# Tuning a nanobody against a nucleotidyltransferase domain

The starting design is a 122-residue nanobody set against a nucleotidyltransferase domain-containing protein from Synergistales. Every structure and outcome here is computed by a predictive model, and none is measured.

Target sequence: MRMDHTKDFLLDIRKAVDAVLKSGLDIEAIYLFGSYAYGEPNEASDIDLYVVLSDDSKSQIRAIDAMEKIGMEIFKSDVYNVEILAGFADDFLSRTSLPTIEKTISDKGVVLYERSA

Starting nanobody: QVQLVETGGGLVQAGGSLRLSCAASGNISKMVMVGWYRQAPGKQRELVAAIINERVTKYADSVQGRFTISRDNAKNAVYLQMNSLTPEDTAVYFCNALFLGRAGSGGEFWYWGQGTQVTVSS

Computed backbone of the complex, before any changes:
């Protein structure tokens, strides 16, 4: 009998969140968005995460470099069906005033992690 | 401290129904994502149903159309209605939940229940 990985996407999400938090980046929040958050996911659906970075890290790393680093950590965790977006906290907030993905995430996304206020 | 308690298991004849409950105690935070898992003797634990917030549900092929996951936010509880049960559904059923709240405190925000036995006789 083969160990069938019967689509335990909750475990995949958990592994992805753990990988983001272990990346060494200064993480403000992690949102789940897309079909797993507010749509109809199927077997082809990716897990979509938006990672909100602390504004203090703007001088140290670009958002695209953070996305690449996070993607590598998730891949090292044997999770292959995750799509990552990242942005700094002030950019995330300012974009919610326009018809952006950040507004959709703010309105309909699922908070998976949030640093204490 | 959050604790998850599963109830509603038992012995049922094939074709029958059971309703499992997964309820949180000691915390008013909402369960954000909840999965019902089952483990039969000698088999791997498998995800059978999941609910994310109040909106997105997903089922294993083996239970699609027979099992329904739902939630009651007022009671901070999630249910699994299991209909048309067969002996192949015999297992210990566990819930696993992510809680909405200040996730950075202590590093734990995913919790497992202790499990409830479901036995379906032919």
């Amino acid at each position: 009998m083969r160990m069938d990985h019967t689509k335990d996407f909750l475990l995949d999400i958990r592994k992805a969140v753990d990988a983001v938090l272990k990346s060494g980046l200064d993480i403000e929040a992690i949102y789940l968005f897309g079909s797993y958050a507010y749509g109809e996911p199927n077997e082809a659906s990716d897990i979509d995460l938006y990672v909100v970075l602390s504004d203090d890290s703007k001088s140290q790393i670009r958002a695209i470099d953070a996305m690449e680093k996070i993607g590598m950590e998730i891949f090292k965790s044997d999770v292959y069906n995750v799509e990552i977006l990242a942005g700094f906290a002030d950019d995330f907030l300012s974009r919610t005033s326009l018809p952006t993905i950040e507004k959709t995430i703010s309105d309909k996304g699922v908070v998976l992690y949030e640093r204490s206020a | 401290q959050v604790q998850l308690v599963e109830t509603g298991g038992g012995l049922v004849q094939a074709g029958g129904s059971l309703r499992l409950s997964c309820a949180a105690s000691g915390n008013i935070s909402k369960m954000v994502m909840v999965g019902w898992y089952r483990q039969a003797p000698g088999k791997q634990r498998e995800l059978v149903a999941a609910i994310i917030n109040e909106r997105v549900t997903k089922y294993a092929d083996s239970v699609q159309g027979r099992f329904t996951i739902s939630r009651d936010n007022a009671k901070n509880a999630v249910y699994l209605q299991m209909n048309s049960l067969t002996p192949e559904d015999t297992a210990v059923y566990f819930c696993n939940a992510l809680f909405l709240g200040r996730a950075g405190s202590g590093g734990e925000f995913w919790y497992w229940g202790q499990g409830t036995q479901v036995t379906v006789s032919s």

Residues are numbered sequentially along each chain, without an antibody numbering scheme.

The nanobody covers a largely hydrophobic patch. Its Met33, Leu47, Ala50 and Lys58 gather around the target's helical Phe9 and Leu10, while its framework Tyr37 hydrogen-bonds to target Asp8. In CDR2, Ile52 meets target Phe9, Leu32, Tyr36 and Val110, and Arg55 and Val56 lie near target Tyr38. CDR3 spans the target's Val111–Leu112 strand segment and helical Arg14 and Val17.

All mutations are in the nanobody, and each is made on the running best and compared with it.

## 1. Leu100→Val

Problem: Is Leu100→Val harmful or helpful to the complex?

Solution: Helpful, the prediction says. In CDR3, leucine rests on target Val111, whereas valine meets Tyr113 and Glu114 farther along the strand. The binder's Arg102 also reaches Glu114, though its Met33 leaves Leu112. Valine branches at the beta carbon and favors an extended backbone, which may help the loop lie along the strand. This variant becomes the running best.

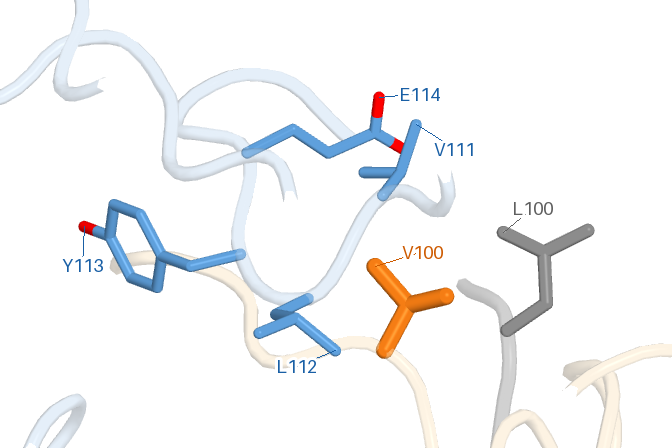
Leu100→Val beside target Val111 to Glu114, with the old side chain gray, the new one orange and target residues blue. Here and below, any dashes link polar atoms that lie close in one sampled model; the text counts only contacts that most of the models share.

## 2. Lys30→Arg

Problem: Does Lys30→Arg bind more tightly or more loosely than the running best?

Solution: Neither; it is predicted to bind about as well. This CDR1 position makes no lasting contact with the target either way, and the positive charge is conserved. Lys30 stays.

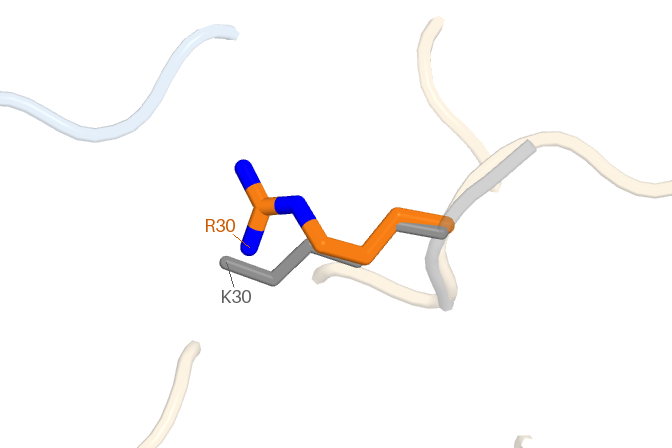
Lys30→Arg, with no target residue near enough to draw.

## 3. Arg55→Glu

Problem: Does Arg55→Glu lose or gain affinity?

Solution: The model shows neither gain nor loss. Arginine in CDR2 leans on target Tyr38, while glutamate only grazes Ala37 and Tyr38, and the binder's Leu98 picks up target Leu112. Tolerance of a charge reversal suggests that position 55 contributes little. The mutation is not kept.

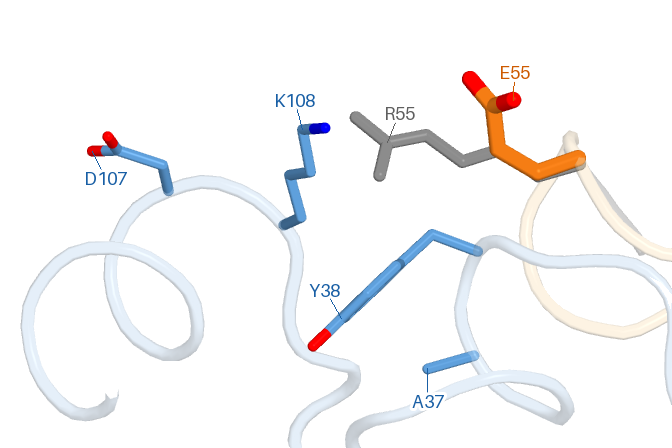
Arg55→Glu near target Ala37, Tyr38, Asp107 and Lys108.

## 4. Val100→Ala

Problem: What's the likely effect of Val100→Ala?

Solution: Likely a loss in binding. Alanine gives up valine's contacts with target Tyr113 and Glu114. Next door, the binder's Gly101 loses the backbone hydrogen bonds it makes to target Leu112 and Glu114 in the running best. Valine therefore seems to help hold CDR3 where the backbones can pair, and it stays.

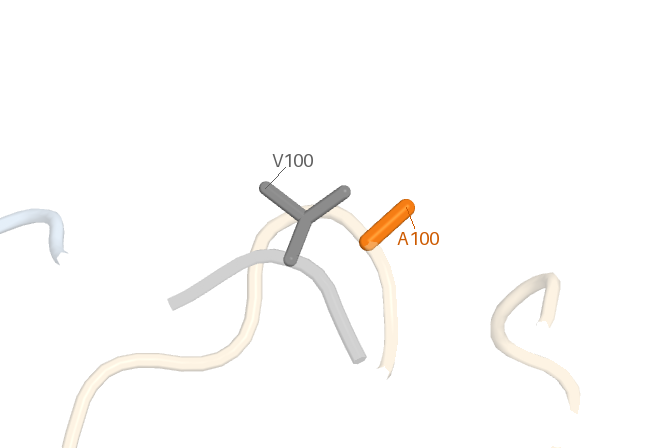
Val100→Ala, with the old binder overlaid on the new pose and no target residue close enough to show.

## 5. Glu108→Leu

Problem: Does Glu108→Leu bind less or more avidly than the running best?

Solution: Far less avidly, by prediction. This CDR3 glutamate forms a salt bridge with target Arg14. Leucine finds greasy partners in target Val17 and Leu112, but the binder's Val100 slips off Tyr113 and Glu114, and Gly101 loses its bond to Leu112. The charge pair may help position the whole loop. Glu108 is retained.

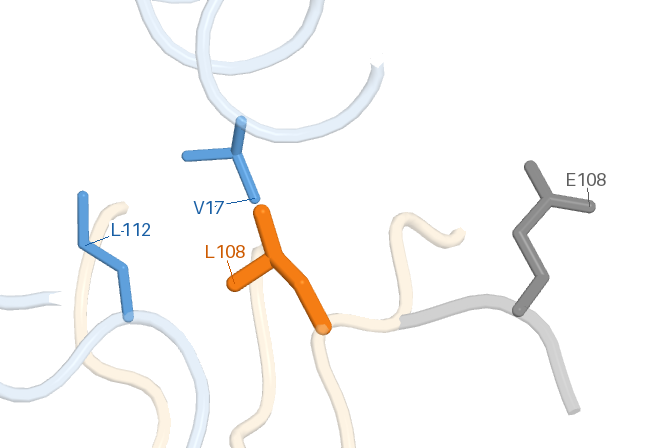
Glu108→Leu by target Val17 and Leu112, with the old binder overlaid on the new pose.

## 6. Val56→Ala

Problem: Does Val56→Ala help or harm the complex?

Solution: It is predicted to harm it. Valine in CDR2 nestles among target Tyr36, Ala37, Tyr38 and Pro41, whereas alanine just brushes the first two. The binder's Ile52 also loses target Leu32 and Tyr36. Removing two methyl groups probably leaves this corner underfilled, despite small gains elsewhere. Val56 stays.

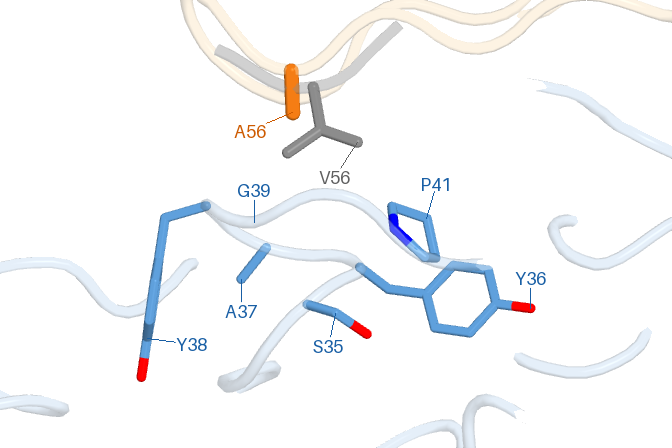
Val56→Ala beside target Ser35 to Gly39 and Pro41.

## 7. Tyr59→Glu

Problem: Is binding tighter or looser with Tyr59→Glu?

Solution: About the same in the model. This CDR2 tyrosine only skims target Thr6, and glutamate has no stable partner. Nearby, the binder's Thr57 gains target Phe9 as Ile52 loses it, and Val56 sheds some contacts, with no evident net cost. The running best is unchanged.

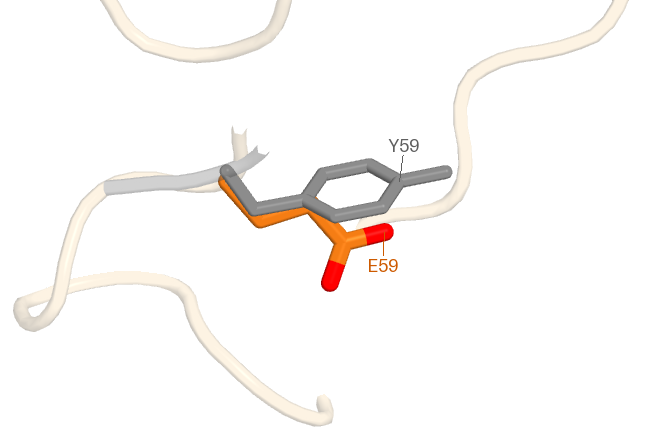
Tyr59→Glu, with no target residue within drawing range.

## 8. Ala50→Val

Problem: Does affinity rise or fall with Ala50→Val?

Solution: Predicted affinity falls. Alanine in CDR2 sits against both Phe9 and Leu10 of the target, but valine keeps only Phe9. A bigger side chain making less contact suggests that the space is already full. Ala50 stays.

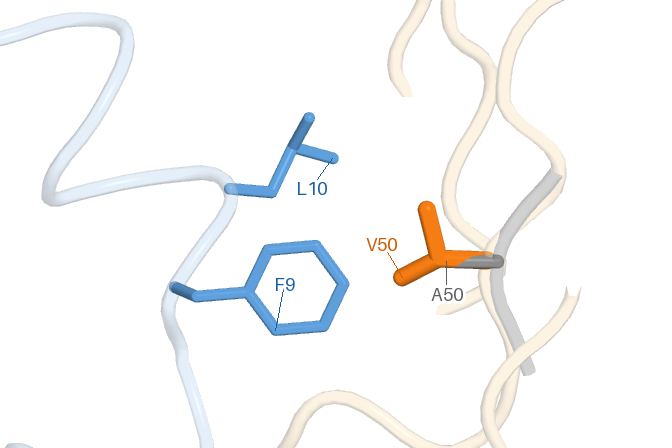
Ala50→Val against target Phe9 and Leu10.

## 9. Ala103→Trp

Problem: What is Ala103→Trp likely to do?

Solution: It likely weakens binding. Alanine in CDR3 touches target Arg115, while tryptophan goes to Leu21 and Tyr113. The binder's Val100 loses Tyr113 and Glu114, and Gly101 loses its bond to Leu112. Accommodating the ring appears to disturb the loop's fit along the strand, and the mutation is dropped.

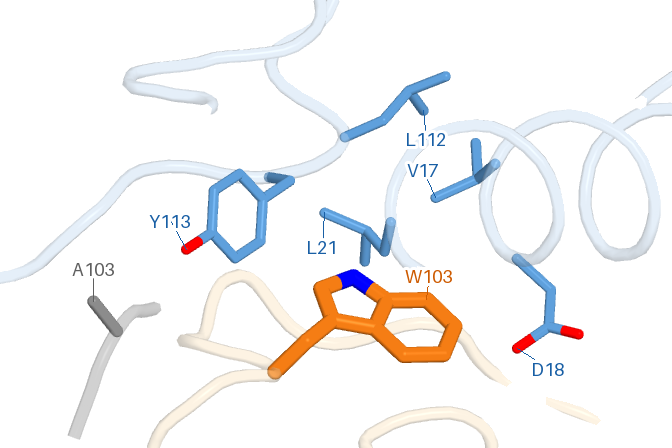
Ala103→Trp near target Val17, Asp18, Leu21, Leu112 and Tyr113, with the old binder overlaid on the new pose.

## 10. Val100→Ile

Problem: Does Val100→Ile bind more avidly or less?

Solution: About equally, as modelled. Isoleucine keeps valine's contacts with target Tyr113 and Glu114. Both residues are beta-branched, unlike leucine and alanine, so shape near the backbone seems to matter more here than size. Val100 remains in the running best.

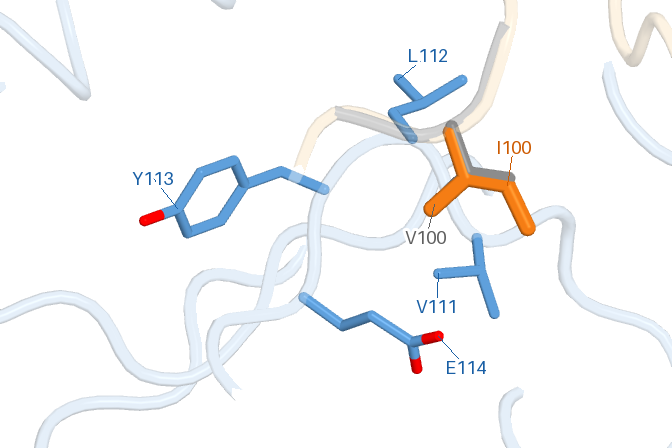
Val100→Ile alongside target Val111 to Glu114.

## 11. Gly35→Ala

Problem: Is Gly35→Ala good or bad for the complex?

Solution: Bad, according to the prediction. At this CDR1 position, glycine and alanine both make only glancing contact with target Leu10. The binder even gains a hydrogen bond between Asp61 and target Thr6, so the contacts do not explain the result. Crowding is one possibility. Gly35 stays.

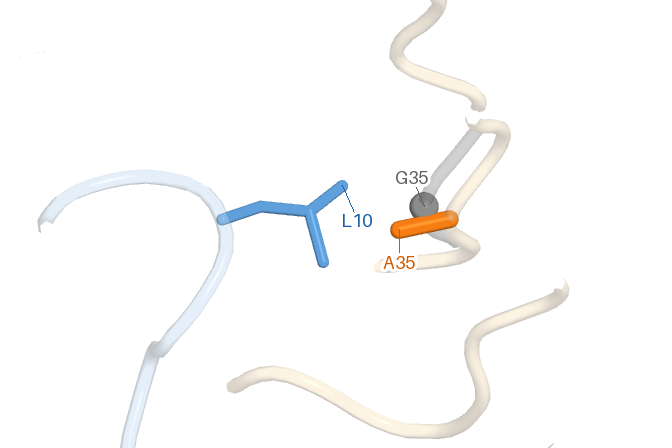
Gly35→Ala near target Leu10.

## 12. Ala50→Leu

Problem: Does Ala50→Leu tighten or loosen binding?

Solution: It is expected to loosen it. Leucine touches target Phe9 and Leu10, as alanine does, but the binder's Leu47 and Lys58 lose Phe9, even as Met33 gains it. As with valine, extra bulk seems to upset a snug arrangement. Ala50 is kept.

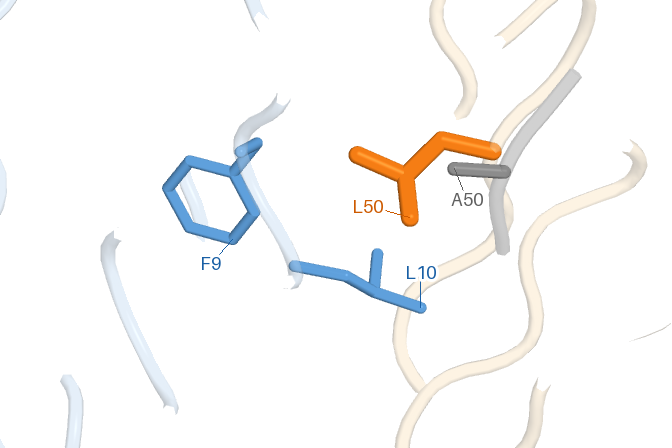
Ala50→Leu against target Phe9 and Leu10.

## 13. Gly35→Ser

Problem: Is affinity gained or lost with Gly35→Ser?

Solution: Much is lost in the prediction. Serine, like glycine, hardly reaches target Leu10, but the binder's Ala50 loses that leucine and Ile52 loses target Leu32. Together with the alanine result, this suggests little room for a side chain, and a hydroxyl may be especially costly in hydrophobic surroundings. Gly35 remains.

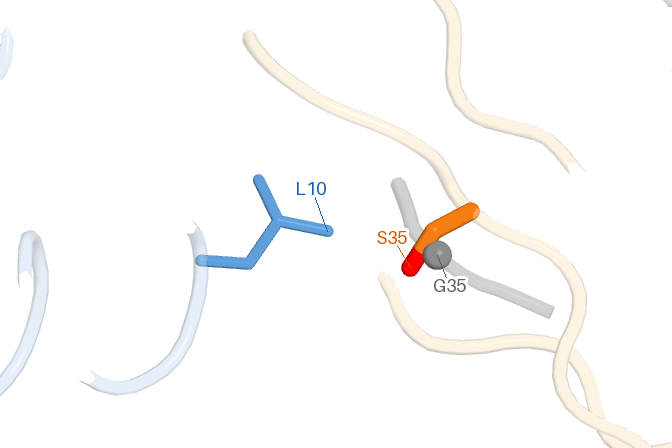
Gly35→Ser near target Leu10.

## 14. Glu108→Trp

Problem: What effect should we expect from Glu108→Trp?

Solution: Probably a loss in binding. Tryptophan lies against target Arg14, Val17 and Leu112 and hydrogen-bonds to Asp18. However, the salt bridge disappears, as do the backbone bonds from the binder's Gly101 to Leu112 and Glu114. As with leucine, new contacts apparently cannot make up for those losses. Glu108 stays.

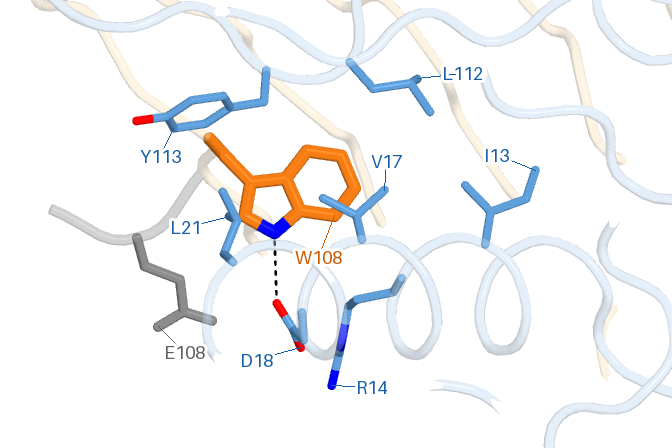
Glu108→Trp among target Ile13, Arg14, Val17, Asp18, Leu21, Leu112 and Tyr113, with the old binder overlaid on the new pose.

## 15. Ala103→Pro

Problem: Is Ala103→Pro a more or less avid binder than the running best?

Solution: Less avid, the model predicts. Proline loses alanine's contact with target Arg115, and the binder's Gly101 no longer bonds to Leu112 or Glu114. Proline restricts the backbone where tryptophan adds bulk, yet both seem to pull CDR3 out of alignment. Ala103 is retained.

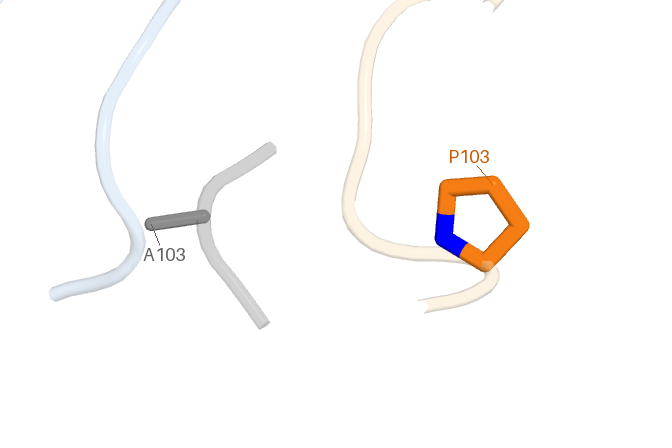
Ala103→Pro, with the old binder overlaid on the new pose and no target residue near enough to show.

## 16. Leu98→Tyr

Problem: Is Leu98→Tyr helpful or harmful to the complex?

Solution: It is predicted to help. In the running best, this CDR3 leucine only grazes target Leu112. Tyrosine presses against that residue and hydrogen-bonds to its backbone, which plausibly explains the gain. The binder's Met33 also regains Leu112, although Ile52 loses Phe9 and Val100 loses Tyr113. The mutation is carried forward.

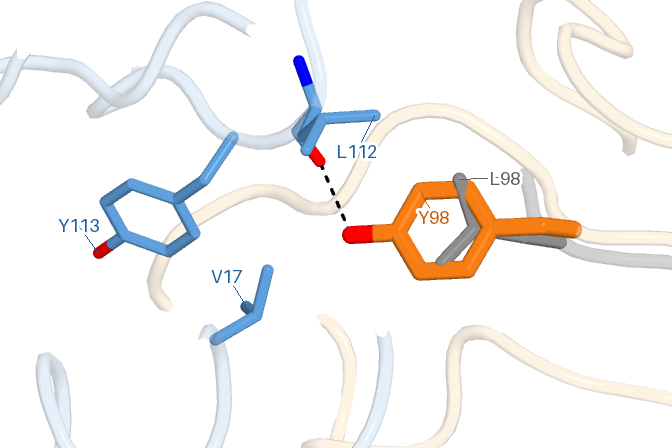
Leu98→Tyr beside target Val17, Leu112 and Tyr113.

## What this target wants

The best design overall is Leu98→Tyr + Leu100→Val, which has a confidently modelled interface and is predicted to bind better than the start.

Final nanobody: QVQLVETGGGLVQAGGSLRLSCAASGNISKMVMVGWYRQAPGKQRELVAAIINERVTKYADSVQGRFTISRDNAKNAVYLQMNSLTPEDTAVYFCNAYFVGRAGSGGEFWYWGQGTQVTVSS

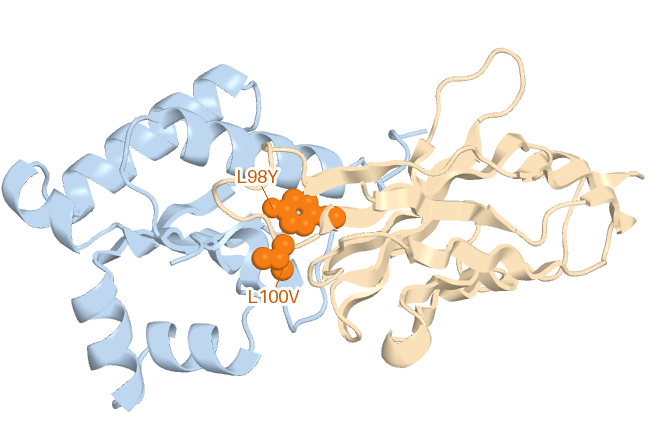
The final complex, with the target pale blue, the binder pale orange and the side chains of Tyr98 and Val100 as orange spheres.

The predictions favor a CDR3 that lies along the target's Val111–Glu114 strand. That means tyrosine at binder position 98 to engage Leu112, a beta-branched valine or isoleucine at 100, and backbone hydrogen bonds from Gly101. Alanine at 103 and glutamate at 108, a salt-bridge partner for target Arg14, outperform the replacements tried.

Around target Phe9 and Leu10, they favor keeping the binder's Gly35 and Ala50 small, amid contacts from Met33 and Leu47, which were never varied. Position 56 needs enough hydrophobic bulk to fit against target Tyr36 to Pro41. Positions 30, 55 and 59 each tolerate the one mutation tested.

The things to avoid are extra bulk at 35 or 50, alanine at 56 or 100, and trading the loop's fit for new hydrophobic contacts. Every variant that breaks a Gly101 backbone bond is predicted to bind more weakly.